# Single and Paired Replacements in a Nanobody Against a Bacteroides DUF1810 Family Protein

The target was a DUF1810 family protein from Bacteroides; the sequence shown may be one domain of it. Every structure and binding outcome described here was computed, and none was measured in a laboratory.

Target sequence: MKNYKQEVERFRKAQEKDWETVREELVDGHKYGHWIWYIFPQLKGFGYSYMSEYYGIDGREEALAYYADDYLRDHLIEATSLVLNHKDKDIREIMGSDIDALKLKSSMTLFWEVTRNPLFKEVLDSFYGGVMDMKTKGYL

Starting nanobody (VHH) sequence: QVQLQESGGGLVQAGGSLRLSCVASGRTFSLYPMVWFRQAPGKERKFVAAIFNGETNYAESVKGRFTISRDNAKNTVHLQMNSLKPEDTAVYYCHSEDDRLDALYWGKGTQVTVSS

Residues are numbered sequentially along each chain, not by an antibody scheme. In the starting model, the binder's three CDRs sat over a largely helical surface of the target. In CDR1, Y32 contacted and hydrogen-bonded to target H34, P33 touched M51, and V35 touched Y50. In CDR2, F52 lay against target Y38 and M51, N53 hydrogen-bonded to D18, E55 formed a salt bridge with K17, and N57 hydrogen-bonded to Y54. In CDR3, E97 hydrogen-bonded to target S49 and to the backbone of Y50 and M51, D99 bonded to H34 and K31, and D102 rested on I99. Framework residue F47 added contact with Y50. This design was the first current lead.

## 1. Y32Q + F52E

With Y32Q + F52E in place, the binder was predicted to underperform the current lead by a wide margin, and the lead was retained. Y32 (CDR1) had contacted target H34, and F52 (CDR2) had covered Y38 and M51. Neither new side chain was placed reliably by the model. A likely reason is the loss of two aromatic surfaces at once, although the pair cannot show which loss mattered more.

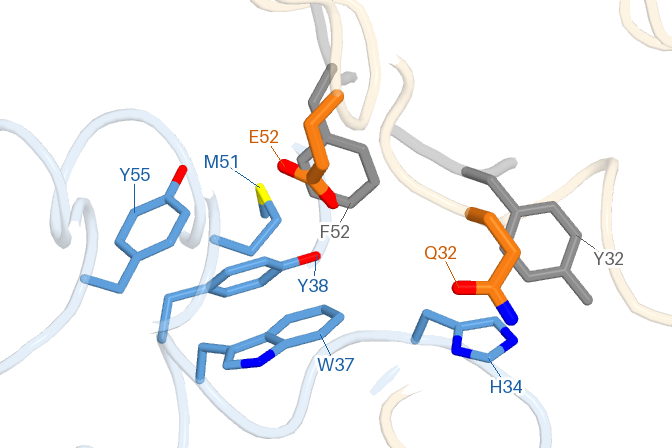
Close-up of Y32Q and F52E with target H34, W37, Y38, M51 and Y55; old side chains are gray, new ones orange and target residues blue. Dashes in these pictures mark polar contacts in a single prediction; the text follows the consensus of the predictions, so the two can differ.

## 2. Y32S + E97Q

Carrying Y32S + E97Q, the binder formed a predicted interaction much weaker than that of the current lead, which stayed unchanged. Serine replaced the CDR1 aromatic beside target H34. In CDR3, neutral glutamine replaced E97, which had bonded to S49 and to the backbone of Y50 and M51. Both new positions were uncertain. Losing aromatic surface and a negative charge may have contributed, but their effects were not separated.

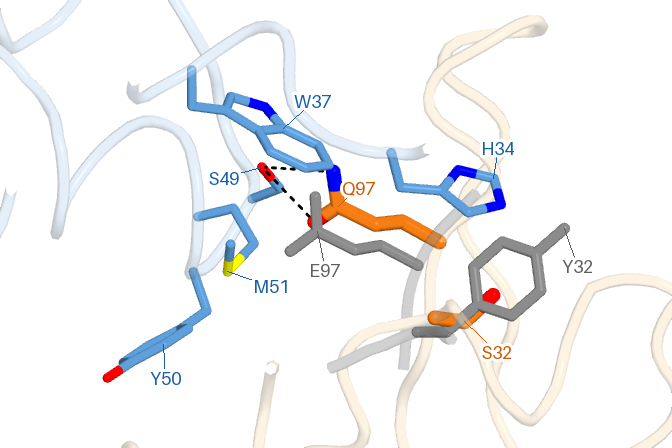
Close-up of Y32S and E97Q with target H34, W37, S49, Y50 and M51.

## 3. D102F

With D102F in place, predicted binding was weaker than for the current lead, so the replacement was not carried forward. D102, in CDR3, had made a modest contact with target I99. Phenylalanine is far larger and nonpolar, yet the model gave it no dependable position against that isoleucine. Its bulk may have been hard to accommodate.

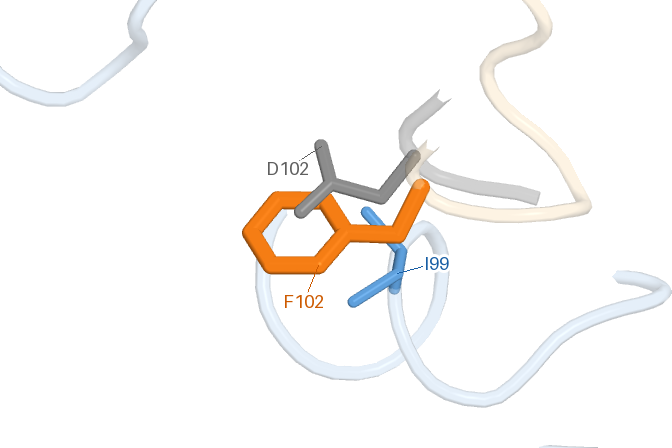
Close-up of D102F with target I99.

## 4. Y32F

The Y32F mutant was predicted to bind the target about as avidly as the current lead, which was kept. In CDR1, phenylalanine retained the contact with target H34 but, lacking a hydroxyl, gave up the hydrogen bond to it. The near-equal outcome suggests that the aromatic ring mattered more here than that one polar contact.

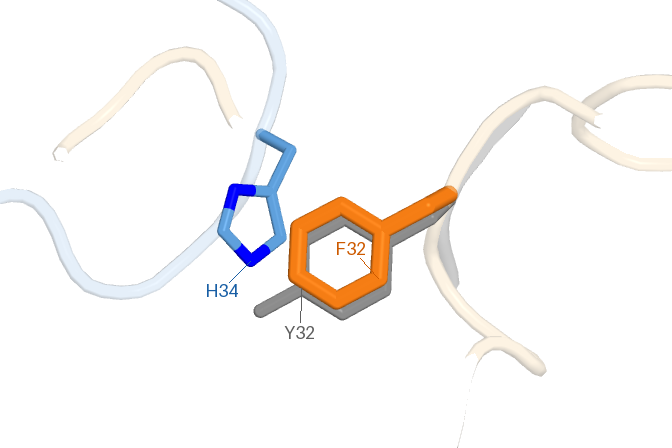
Close-up of Y32F with target H34.

## 5. D98Y

Re: D98Y on this binder, the prediction was much looser binding than for the current lead, and the replacement was dropped. D98, in CDR3, had only grazed target H34, and the tyrosine had no well-defined position. The lost contact was too slight to explain so large a drop. The change from a small acid to a bulky aromatic may have disturbed the loop, but the contacts do not establish this.

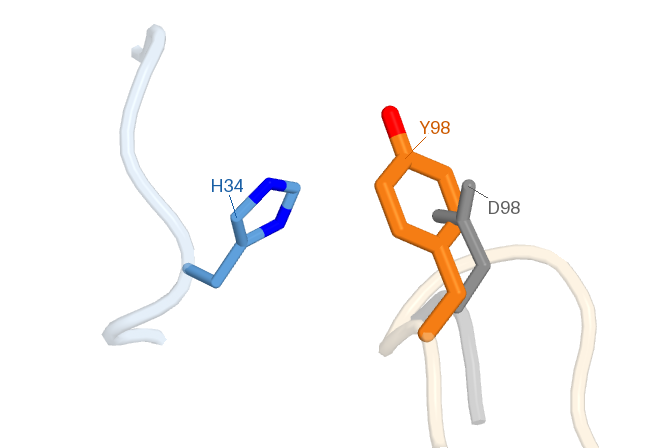
Close-up of D98Y with target H34.

## 6. P33V

With P33V in place, the binder was predicted to outbind the current lead by a wide margin, and it became the new lead. Both residues, in CDR1, touched target M51. Around them, Y32 gained contacts with W37 and M51 and a hydrogen bond to Y38, while losing its bond to H34. F52 let go of Y38, and N53 no longer pressed against K17. Valine may have suited the loop better than the more rigid proline, letting its tyrosine neighbor reach more of the target.

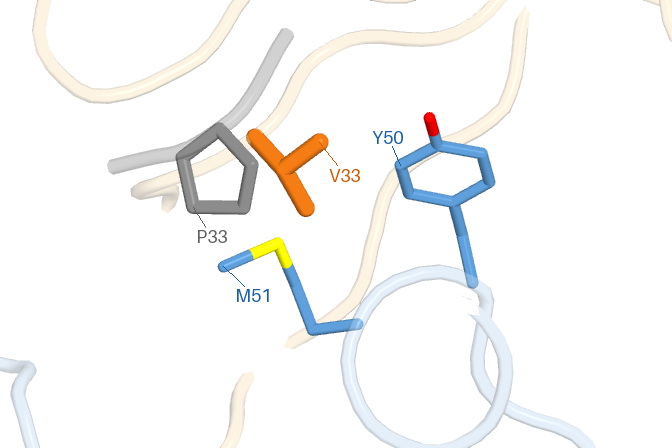
Close-up of P33V with target Y50 and M51.

## 7. Y32N

Carrying Y32N, the binder formed a predicted interaction weaker than that of the current lead, which remained in place. Y32 had contacted target H34, W37 and M51 and hydrogen-bonded to Y38. Asparagine kept only H34 and W37. Elsewhere, F52 exchanged contacts with Y50, Y54 and Y55 for one with Y38, while E97 gained contact with Y50. The smaller, polar side chain probably could not replace the tyrosine's aromatic surface.

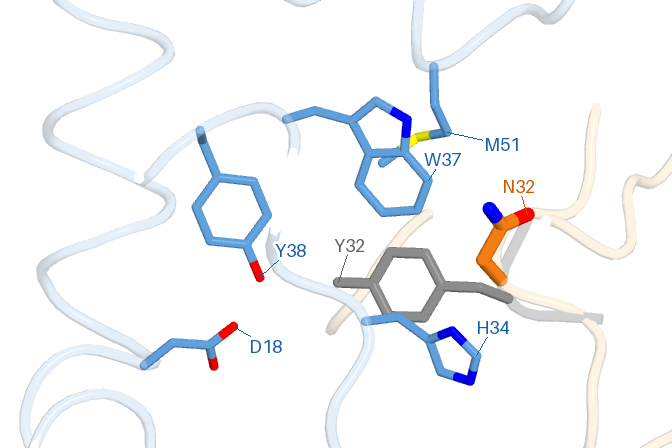
Close-up of Y32N with target D18, H34, W37, Y38 and M51.

## 8. F52P

With F52P in place, predicted binding was much weaker than for the current lead, and the replacement was rejected. In this lead, F52 of CDR2 lay among target Y50, M51, Y54 and Y55. The proline could not be placed with confidence. It offers a smaller surface and no aromatic ring, which probably left this greasy, tyrosine-rich patch poorly filled.

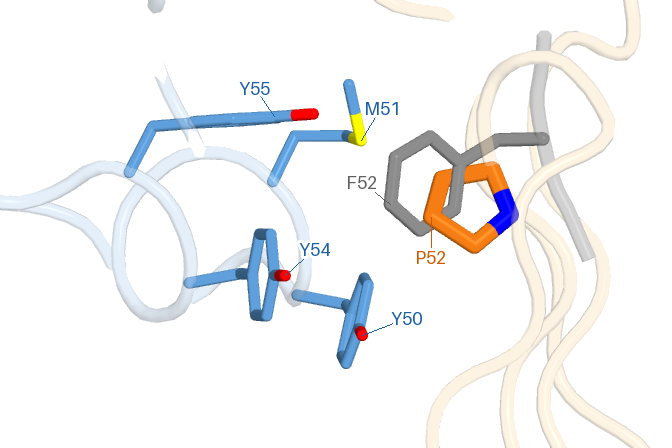
Close-up of F52P with target Y50, M51, Y54 and Y55.

## 9. G54N

The G54N mutant was predicted to bind the target less avidly than the current lead, which was retained. G54, in CDR2, had come only loosely near target K17, and so did asparagine. The adjacent N53 lost a backbone hydrogen bond to K17, and E97 shifted contact from M51 to Y50. One plausible reason is that adding a side chain where glycine has none disturbed the local fit.

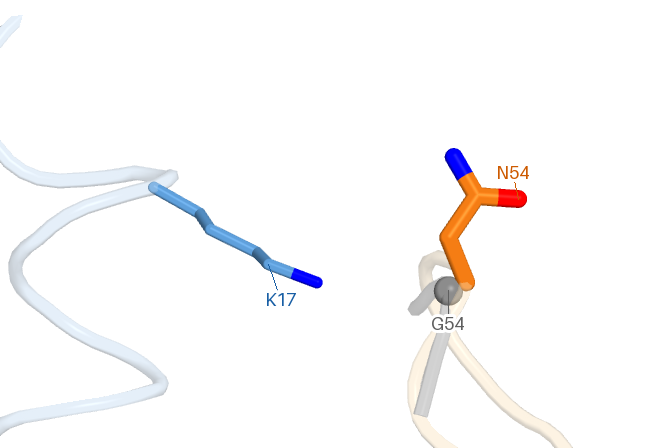
Close-up of G54N with target K17.

## 10. F52L

Re: F52L on this binder, the prediction was far looser binding than for the current lead, so phenylalanine stayed. Leucine kept the CDR2 contact with target M51 but lost those with Y50, Y54 and Y55. Y32 also lost its hydrogen bond to Y38. Leucine is nonpolar too, so greasiness alone was apparently not enough; the larger, flat aromatic ring seems to suit this site better.

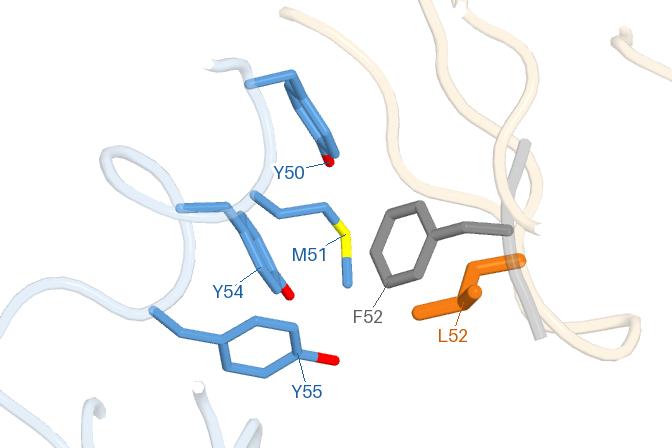
Close-up of F52L with target Y50, M51, Y54 and Y55.

## 11. E97R

With E97R in place, the binder was predicted to underperform the current lead by a wide margin, and the lead did not change. E97, in CDR3, had touched target S49 and M51 and hydrogen-bonded to S49 and to the backbone of Y50. Arginine reverses the charge and is longer, and the model found no settled position for it. It probably could not reproduce the compact acid's bonding.

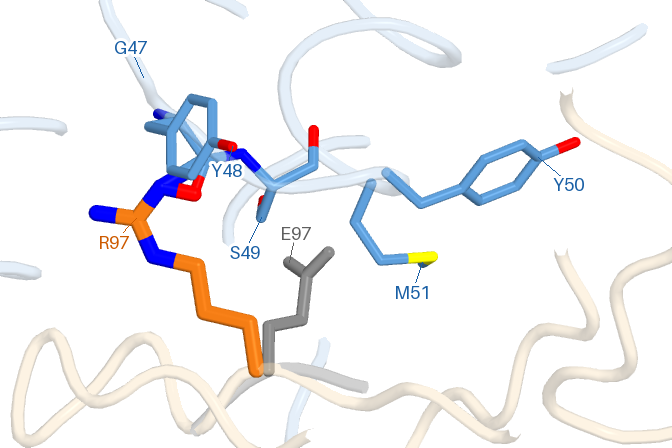
Close-up of E97R with target G47, Y48, S49, Y50 and M51.

## 12. Y32F + T56E

Carrying Y32F + T56E, the binder formed a predicted interaction stronger than that of the current lead and replaced it. In CDR1, F32 preserved contact with target H34, W37 and M51 but could not keep the tyrosine's hydrogen bond to Y38. In CDR2, neither T56 nor E56 held a lasting target contact, though the backbone of nearby G54 gained a hydrogen bond to K17. The gain belongs to the pair; the contacts do not reveal its source.

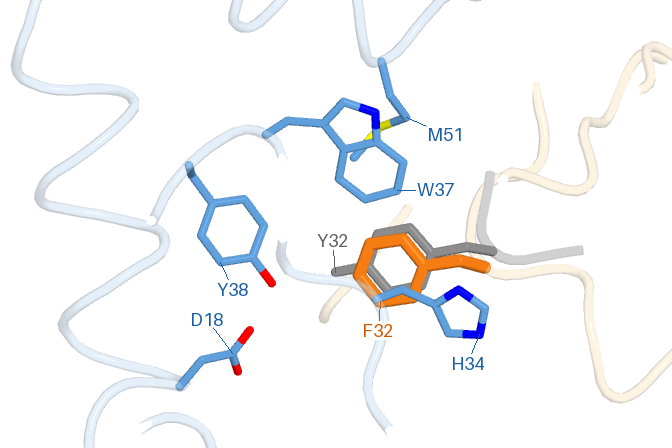
Close-up of Y32F with target D18, H34, W37, Y38 and M51.

## 13. S30D

With S30D in place, predicted binding was about the same as for the current lead, which was kept. Residue 30, in CDR1, stood at the fringe of the interface, and both serine and aspartate made only slight contact with target H34. The added negative charge apparently had little to act on there.

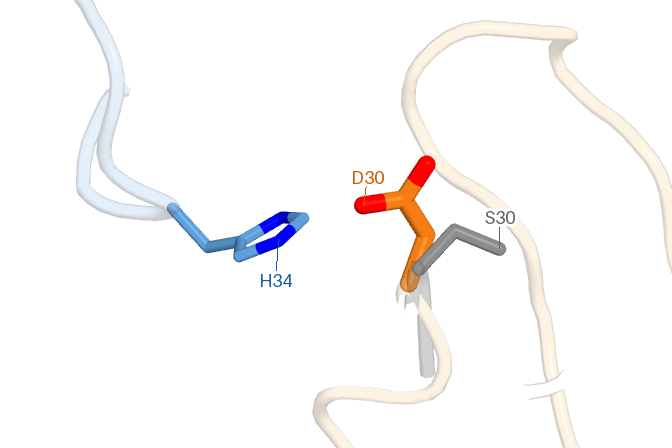
Close-up of S30D with target H34.

## 14. G54T

The G54T mutant was predicted to bind the target much less avidly than the current lead, so glycine was retained. The backbones of G54 and N53, in CDR2, had both hydrogen-bonded to target K17; both bonds disappeared, and threonine merely skimmed that lysine. As with asparagine earlier, an added side chain may have been too bulky for this tight spot.

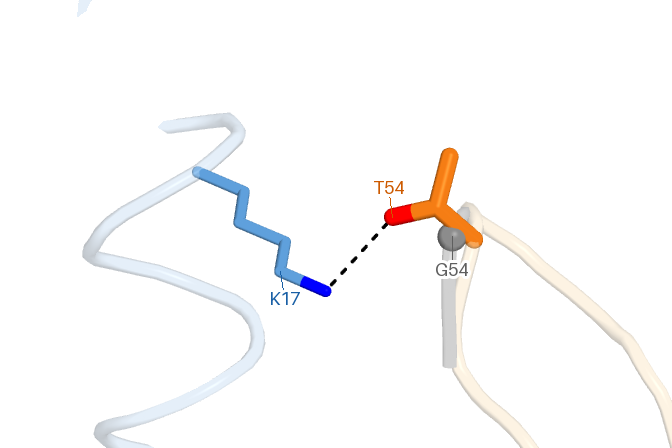
Close-up of G54T with target K17.

## 15. E55L

Re: E55L on this binder, the prediction was tighter binding than for the current lead, and the replacement was carried forward. In this lead, E55 of CDR2 had only loose contact with target K13, A14, K17 and Y55. Leucine settled against A14 and K17, and E97 gained contact with Y50. The backbone bonds from N53 and G54 to K17 were lost, so they were evidently not indispensable. Nonpolar contact may have more than compensated.

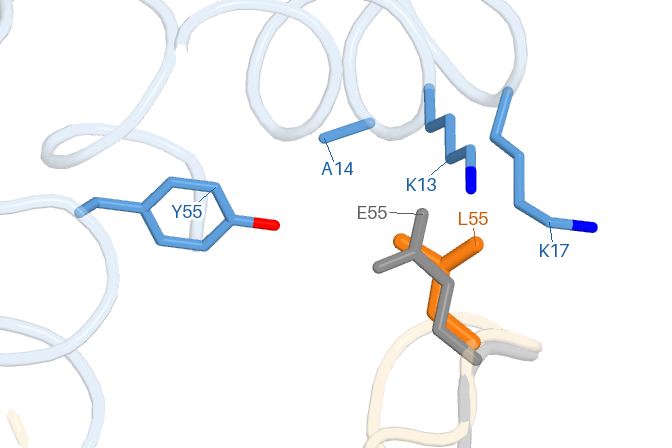
Close-up of E55L with target K13, A14, K17 and Y55.

## 16. L55N

With L55N in place, the binder was predicted to underperform the current lead by a wide margin, and L55 was kept. Asparagine still touched target K17 but lost A14. The backbones of G54 and E56 gained hydrogen bonds to K17 and K13, yet F52 lost Y50, N57 lost its bond to Y54, and D102 lost I99. The polar side chain was probably a poorer match for A14 than leucine.

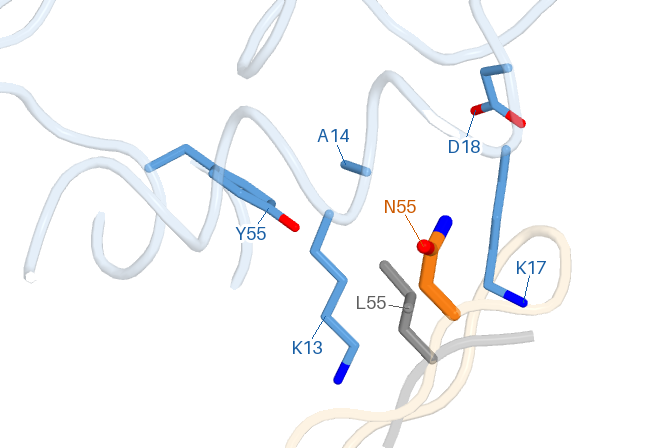
Close-up of L55N with target K13, A14, K17, D18 and Y55.

## 17. F52L + D102A

Carrying F52L + D102A, the binder formed a predicted interaction far weaker than that of the current lead, which stood. In CDR2, leucine kept target M51 and Y55 but lost Y50 and Y54. In CDR3, alanine only brushed I99, and E97 lost contact with Y50. The reduced aromatic surface at position 52 fits the drop, but the contribution of D102A cannot be separated.

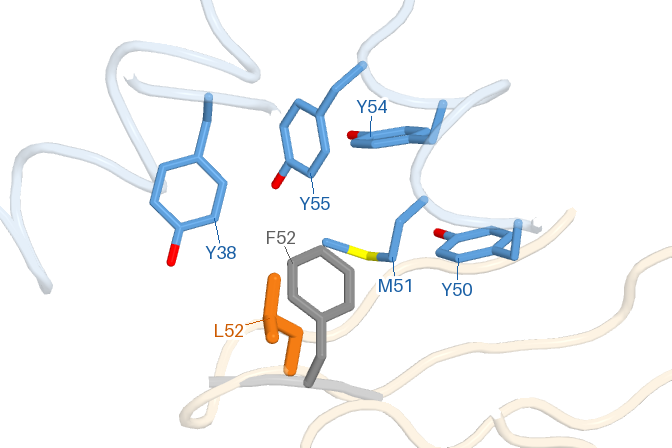
Close-up of F52L with target Y38, Y50, M51, Y54 and Y55.

## Final design and what this target wants

The overall best was the lead from trial 15, carrying Y32F, P33V, E55L and T56E. It was predicted to bind far better than the starting design, with a confidently modelled interface.

Final binder sequence: QVQLQESGGGLVQAGGSLRLSCVASGRTFSLFVMVWFRQAPGKERKFVAAIFNGLENYAESVKGRFTISRDNAKNTVHLQMNSLKPEDTAVYYCHSEDDRLDALYWGKGTQVTVSS

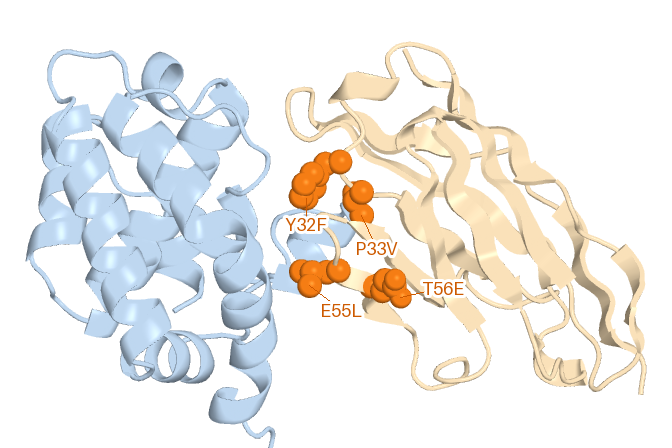
The whole final complex, with the target pale blue, the binder pale orange and the side chains that differ from the start shown as orange spheres.

The predictions favor a broad aromatic and nonpolar core, framed by a few well-placed polar contacts. Position 52 calls for phenylalanine against target Y50, M51, Y54 and Y55; leucine and proline each fell far short alone. Position 32 favors an aromatic ring near H34, W37 and M51. Tyrosine and phenylalanine were both workable, whereas asparagine was worse. V33 was strongly preferred to proline, and L55, set against A14 and K17, outperformed both glutamate and asparagine.

At position 97, the predictions favor keeping the acid that bonds to S49 and the nearby backbone; arginine was strongly disfavored, while glutamine was tested only alongside Y32S. Position 54 is best left as glycine, and position 98 as aspartate rather than tyrosine. Phenylalanine at 102 is best avoided, but the effect of alanine there remains unresolved. Position 30 tolerated aspartate without evident benefit, and T56E cannot be credited separately from Y32F.